# Nanobody substitutions at the surface of a bacterial tautomerase family protein

A tryptophan at the very end of the target chain is the most distinctive residue of this binding site, which also takes in several loops and a hydrophobic patch between helices. The target is a tautomerase family protein from Pseudomonadota, possibly one domain of it, and the binder is a 123-residue nanobody. All structures and outcomes here are computed rather than measured.

Target sequence: MPFIHIKSLPFTKSSDVAAVLEGLSRDFAKQTGIELKHIHATWEFLRPGHYAVAGKTRRRQPKTSHPLLVDLLSPDLNGAESIEIMLSCLASSLARRTGISRKNIFINHRQARSGMVFDAGTVEHW

Starting nanobody: QVQLVESGGGLVQAGGSLRLSCAASGATFSTGFITWFRQAPGKEREFVAAVRLSDGGTTYLPSVKGRFTISRDNAKNTVYLQMSSLKPEDTAVYYCGGLGPFVSSLRGGPKYWGQGTQVTVSS

Computed backbone of the complex, before any changes:
């Protein structure tokens, strides 16, 4: 942890999501001081038409609707101030690296509880 | 630059008690946590307890909750781990370290920690 999962519609032009994920991970590490080895980031493209907002679907990722959907998972030790900074960092990094406006990025944060994470061969406790 | 020094380890019989100390010097931790980790022979370091610097909130490894108490003395810039009802399974080198206010996976312990203090619990 943290685990960052991003969903979007396909981009109109070919996008280098690998470069975005790599840069996002480094921006997050720099902002938080979390070591890069702990940061996991994934990108999933939704099928054309498989994302509705206000009852409307799109085939390609729009600039100003159908926000990027981001899930952030981190330990339940993170306080409200830290969470706000993490969310803002992700939004800013994604906006800069994709050209999507910050206003068109949605991030949901979830906290992992002690004993609910299996990682590197063991159940983590804290 | 922060320097952390652990003390208070030793040999104790099962059911006994020890108090470990973690003295911090140099730069002041303004946010985040002071933590205790332990490492038994042949095992990975594991989280034991932490105290949040902003509000004194505490968290514990489930297997030590109710037996161990972490506390902070702001005047001495020192964190204590009071260990009670000790078991042979608590035998380990105990390390204190600082965690920043941004918490990742706790596997492997914090970036900065002391030399460690040995706790041995005999049956």
């Amino acid at each position: 942890m943290p685990f960052i999962h991003i969903k979007s519609l396909p981009f109109t032009k070919s996008s280098d999501v690998a470069a975005v994920l790599e840069g996002l991970s480094r921006d997050f590490a720099k902002q938080t001081g979390i070591e890069l080895k702990h940061i996991h980031a994934t990108w999933e493209f939704l099928r054309p038409g498989h994302y509705a907002v206000a009852g409307k679907t799109r085939r390609r990722q729009p600039k100003t609707s159908h926000p990027l959907l981001v899930d952030l998972l981190s330990p339940d030790l993170n306080g409200a101030e830290s969470i706000e900074i993490m969310l803002s960092c992700l939004a800013s990094s994604l906006a800069r690296r994709t050209g999507i406006s910050r206003k068109n990025i949605f991030i949901n944060h979830r906290q992992a509880r002690s004993g609910m994470v299996f990682d590197a061969g063991t159940v983590e406790h804290w | 630059q922060v320097q952390l020094v652990e003390s208070g380890g030793g040999l104790v019989q099962a059911g006994g008690s020890l108090r470990l100390s973690c003295a911090a010097s140099g730069a002041t931790f303004s946010t985040g946590f002071i933590t205790w980790f332990r490492q038994a022979p042949g095992k990975e370091r594991e989280f034991v307890a932490a105290v949040r610097l902003s509000d004194g909130g505490t968290t514990y490894l489930p297997s030590v909750k109710g037996r161990f108490t972490i506390s902070r003395d702001n005047a001495k810039n020192t964190v204590y781990l009071q260990m009670s009802s000790l078991k042979p399974e608590d035998t380990a080198v105990y390390y204190c370290g600082g965690l920043g206010p941004f918490v990742s996976s706790l596997r492997g312990g914090p970036k900065y920690w002391g030399q460690g203090t040995q706790v041995t619990v005999s049956s």

Numbering is sequential along each chain, without an antibody scheme. Each candidate is made from and compared with the template, the best design so far. Substitutions are always in the binder.

## T59L+F102L

In the starting design, Thr59 in CDR2 rests on the target's Leu77, while Phe102 in CDR3 lies against the target's Thr32, Ile34, Ser82, Ile85 and Met86. With leucine at both positions, predicted affinity falls sharply. No reliable complex emerges, and the loss cannot be assigned to either substitution alone.

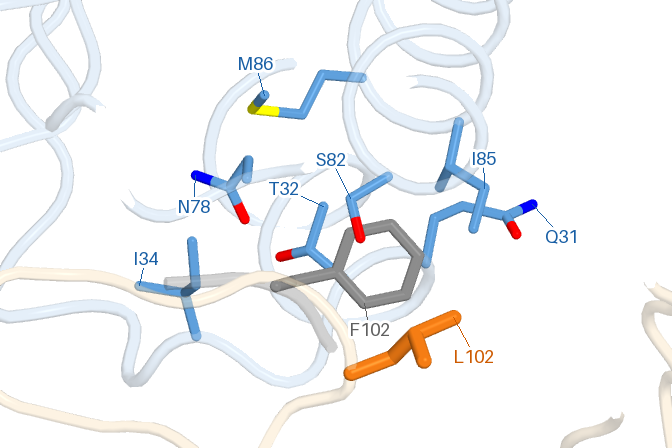
F102L near target Thr32, Ile34, Ser82, Ile85 and Met86, with the old side chain gray, the new one orange and target residues blue. The close-ups each come from a single predicted structure, whose polar contacts are dashed; the text follows the consensus of the predictions, so the two can differ.

## F102T

Threonine replaces the Phe102 ring on that same, largely hydrophobic patch. This candidate is expected to be a much weaker binder. The model cannot place it with confidence, perhaps because a small, polar side chain leaves the patch uncovered.

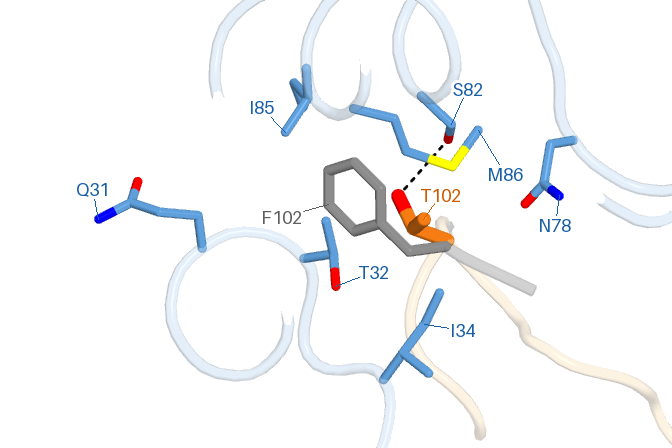
F102T with target Thr32, Ile34, Ile85 and Met86.

## R107N

Arg107 in CDR3, which forms a salt bridge with the target's Asp119 and touches Ala120, becomes asparagine. Predicted affinity is far lower, with no dependable binding arrangement. Asparagine is shorter and neutral, so the lost charge pair is a likely cause.

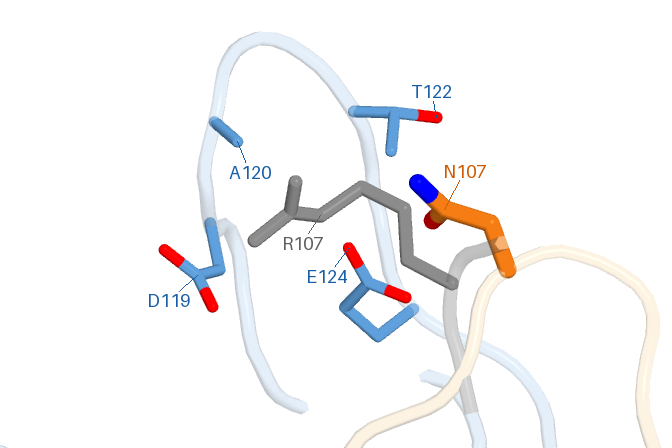
R107N beside target Asp119 and Ala120.

## V103R+R107S

Val103 in CDR3 sits against the target's Pro75, Leu77 and Asn78, with a backbone hydrogen bond to Asn78. It becomes arginine, while serine replaces Arg107, the partner of target Asp119. The pair comes out far behind in the prediction and yields no trustworthy complex. Losing the salt bridge could suffice, so the effect of Arg103 remains unknown.

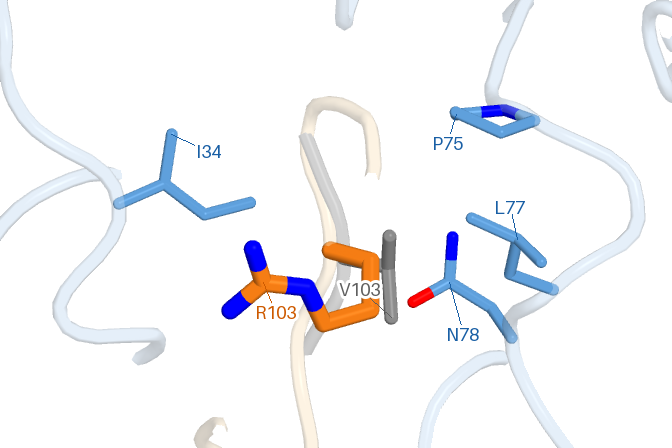
V103R among target Pro75, Leu77 and Asn78.

## F33I+G57Y

Phe33 in CDR1 touches the target's Leu77, and Gly57 in CDR2 has no steady target contact. With isoleucine and tyrosine in their places, predicted affinity rises, and this candidate becomes the template.

Ile33 keeps the Leu77 contact, while Tyr57 lies across the target's Asp76 and Leu77 and hydrogen-bonds to Asp76. The binder's Arg52 adds a bond to the Asp76 backbone and packing against Leu77, and its Phe47 reaches target His125, although Thr59 leaves Leu77. Fuller coverage of this target loop plausibly explains the gain, but neither substitution is tested alone.

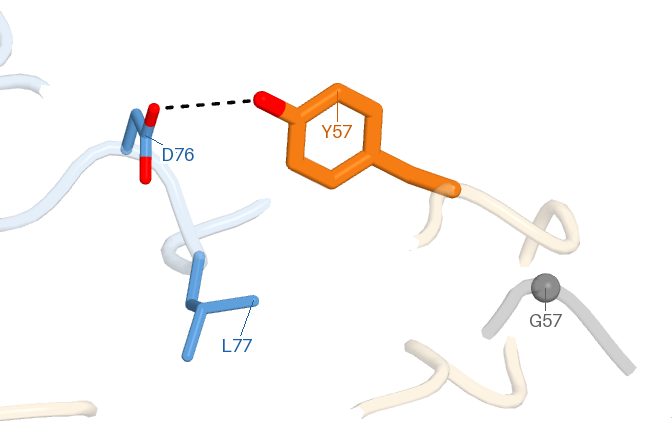
G57Y next to target Asp76 and Leu77.

## F102I

On the new template, isoleucine takes the place of Phe102 on the patch around target Ile34 and Ile85. The substitution is expected to hurt binding. Ile102 reaches the same target residues, though the binder's Tyr57 stops packing against Asp76. A branched side chain may fill the patch less well than a broad, flat ring.

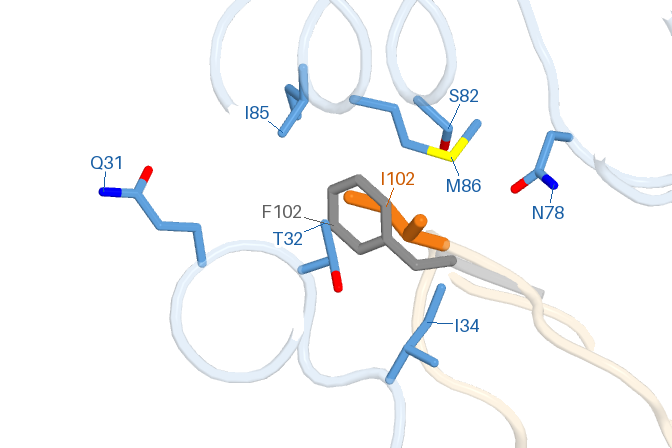
F102I with target Thr32, Ile34, Ser82, Ile85 and Met86.

## S104A

Ser104 in CDR3, adjacent to the target's Ile34 and His38, is changed to alanine. Predicted affinity is essentially unchanged, and the template keeps serine. Ala104 makes the same contacts, suggesting that the hydroxyl contributes little.

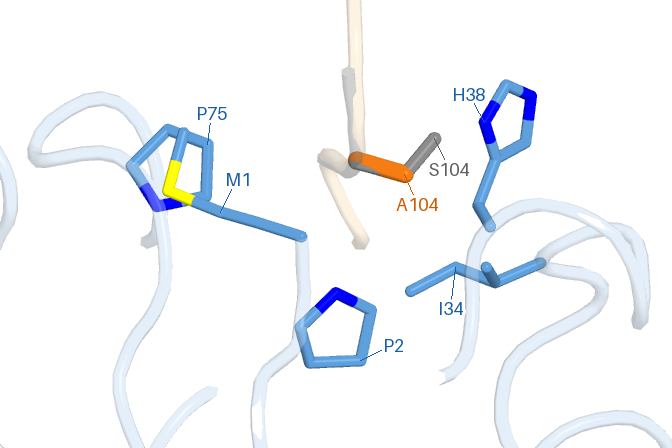
S104A beside target Ile34 and His38.

## F102L

Leucine, this time alone, replaces Phe102 where it spans the target's helical patch from Thr32 to Met86. The candidate comes out behind in the prediction. Leu102 retains Thr32, Ser82 and Ile85 but loses Ile34 and Met86, so it appears to cover too little of the hydrophobic surface.

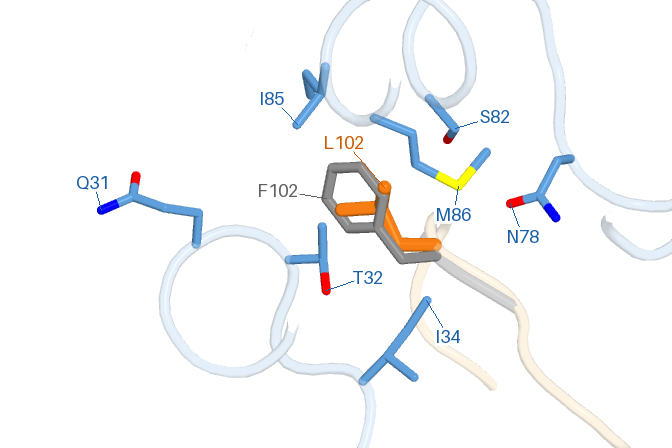
F102L facing target Thr32, Ile34, Ile85 and Met86.

## Y57F

Tyr57 covers the target's Asp76 and Leu77 and hydrogen-bonds to Asp76. Removing its hydroxyl leaves predicted affinity about level, and tyrosine stays. Phe57 lacks the hydrogen bond but still lies against both residues, which implies that any contribution from this position comes mainly from the ring.

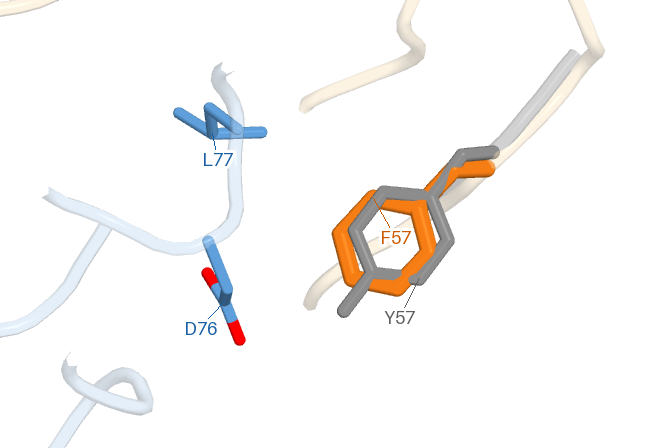
Y57F with target Asp76 and Leu77.

## S30T+F102I

Ser30 in CDR1, which has no consistent target contact, becomes threonine, and Phe102 on the helical patch becomes isoleucine. Predicted affinity is lower. Thr30 makes no steady contact either, and Ile102 keeps the ring's neighbors, but the binder's Tyr57 loses both its bond and its packing with target Asp76. The outcome resembles that of F102I alone, making position 102 the likelier cause.

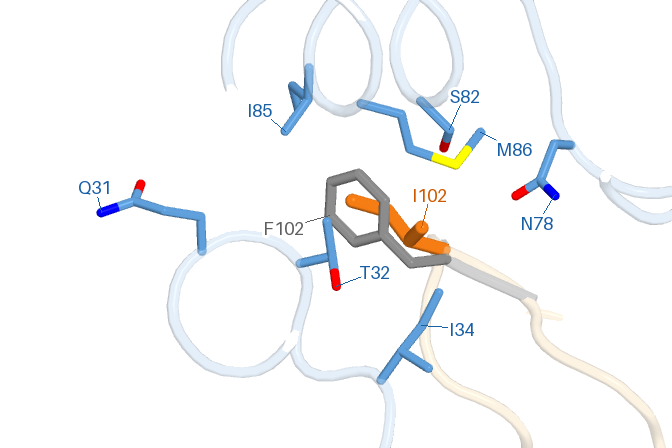
F102I near target Thr32, Ile34, Ile85 and Met86.

## L106I

Leu106 in CDR3 leans on the target's terminal Trp126 and is exchanged for isoleucine. The two designs come out about even in the prediction, so leucine is retained. Ile106 also touches Trp126, and the tryptophan seems to accept either aliphatic shape.

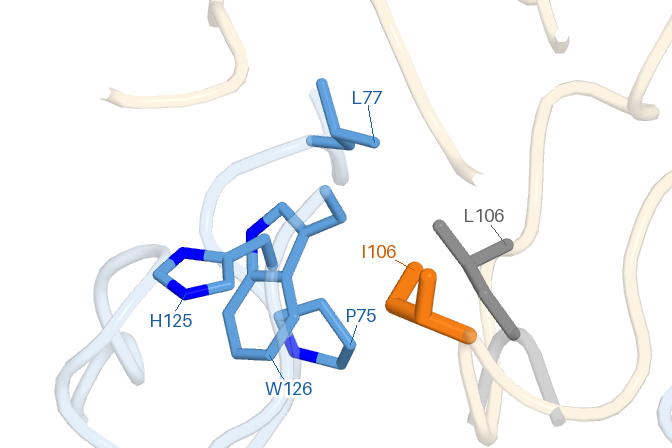
L106I beside target His125 and Trp126.

## F102H

Histidine offers another ring in place of Phe102, whose target neighbors include Ser82 and Met86. A weaker binder is expected. His102 gains a hydrogen bond to Ser82 but loses Met86, and the binder's Tyr57 lets go of target Asp76. The new bond apparently does not compensate for a smaller, more polar ring on a hydrophobic surface.

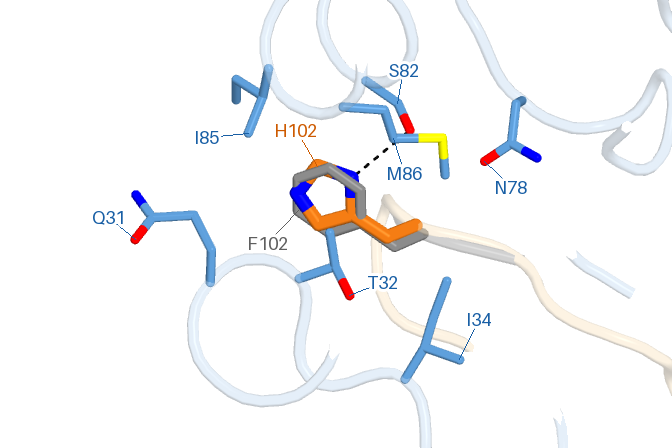
F102H with target Ile34, Ser82, Ile85 and Met86.

## R52Y+R107L

Arg52 in CDR2 hydrogen-bonds to the backbone of the target's Asp76, Leu77 and Asn78, and touches Leu77 and Gly79. Arg107 pairs with target Asp119 and contacts Ala120. Replacing them with tyrosine and leucine, respectively, lowers predicted affinity steeply, and no credible complex forms in the model. Tyrosine is unlikely to reproduce arginine's spread of hydrogen bonds, but losing the salt bridge might alone account for the result.

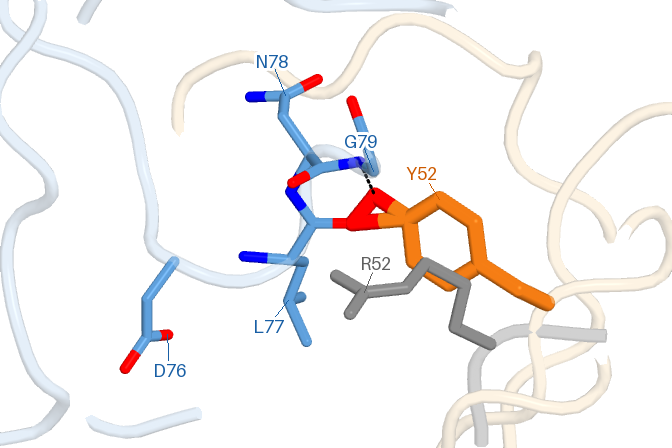
R52Y along target Asp76, Leu77, Asn78 and Gly79.

## S104F

Phenylalanine replaces the small Ser104 next to the target's Ile34 and His38. Predicted affinity falls. The ring keeps Ile34, loses His38 and extends to target Pro2, Phe3, Phe28, Ile39, Leu72 and Ser74. The binder's Arg52 and Leu106 gain packing against Asn78 and Leu77, respectively, but Tyr57 loses its packing with Asp76 and Ser105 its backbone bond to target Met1. Since alanine is tolerated, the extra bulk probably disturbs how CDR3 sits, despite the added contacts.

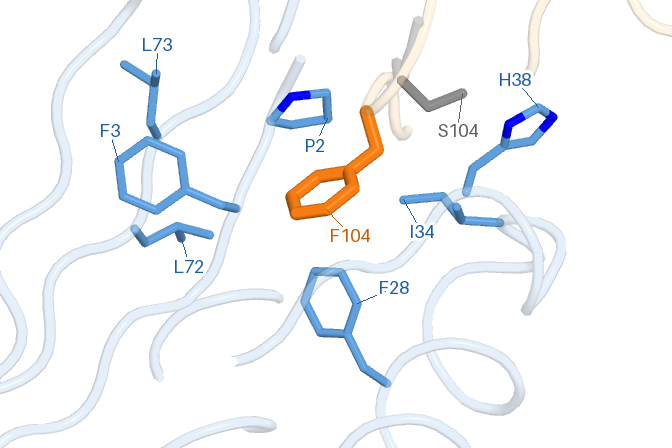
S104F among target Pro2, Phe3, Phe28, Ile34, His38 and Leu72.

## T59N

In the current template, Thr59 hydrogen-bonds to the backbone of the target's Trp126. Changing it to asparagine is expected to help binding, and this candidate becomes the template. Asn59 keeps that bond and adds one to target Asp76. Its longer, polar side chain seems able to bridge the loop and the chain end.

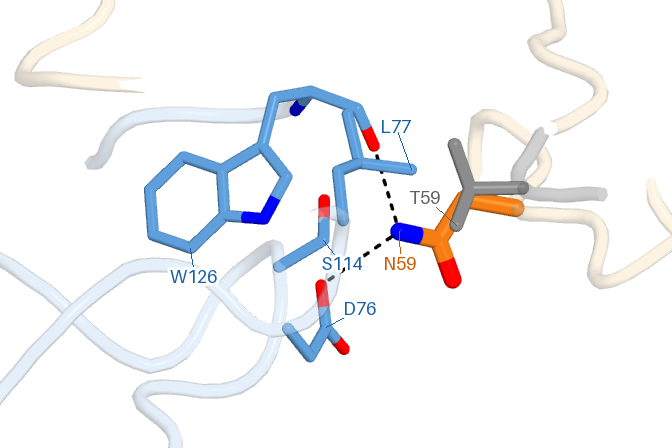
T59N with target Asp76 and Trp126.

## F102I

With Asn59 present, isoleucine again replaces Phe102 against the target's Thr32, Ile34, Ser82, Ile85 and Met86. This candidate comes out far behind in the prediction. Ile102 touches the same residues, so the contacts do not explain the size of the loss.

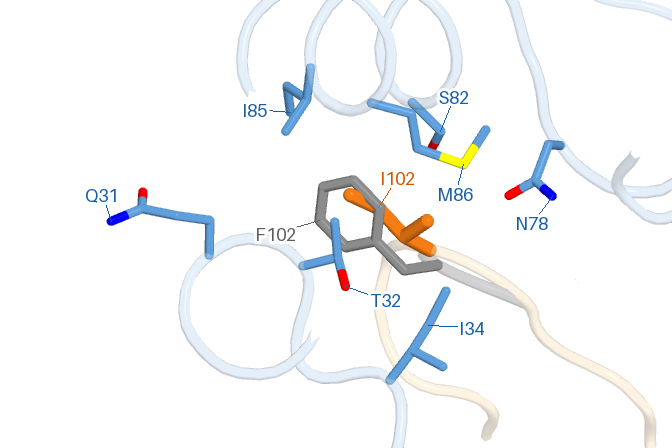
F102I facing target Thr32, Ile34, Ser82, Ile85 and Met86.

## The resulting design and the site's preferences

The best design carries F33I+G57Y+T59N. Its predicted affinity is much higher than that of the start, and its modelled interface is moderately confident.

Final nanobody: QVQLVESGGGLVQAGGSLRLSCAASGATFSTGIITWFRQAPGKEREFVAAVRLSDGYTNYLPSVKGRFTISRDNAKNTVYLQMSSLKPEDTAVYYCGGLGPFVSSLRGGPKYWGQGTQVTVSS

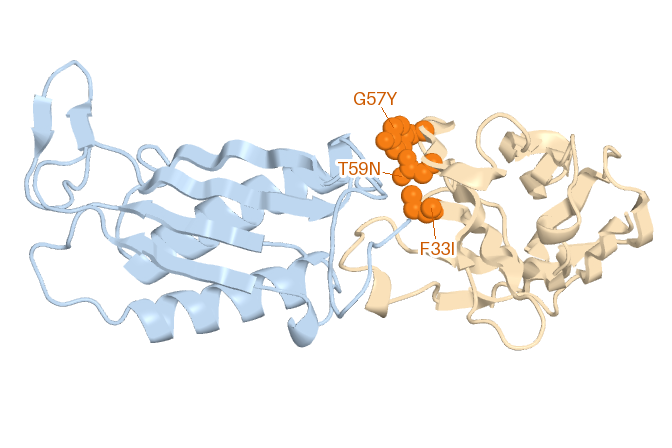
The whole final complex, with the target pale blue, the binder pale orange and side chains that differ from the start as orange spheres.

The predictions favor a large, nonpolar aromatic ring at binder position 102, against the target's helical patch, and arginine at 107, opposite target Asp119. Around the target's Asp76 and Leu77, they favor asparagine at 59 and the combination of isoleucine at 33 with tyrosine or phenylalanine at 57. Position 104 suits a small residue, and 106 accepts leucine or isoleucine against target Trp126. The binder's Arg52 and Val103 also grip the Leu77 loop and are reasonable to keep, although neither is changed in isolation.

The predictions argue against aliphatic or polar replacements for the binder's Phe102, against removing the charge at 107, and against a bulky ring at 104, even when it touches more of the target.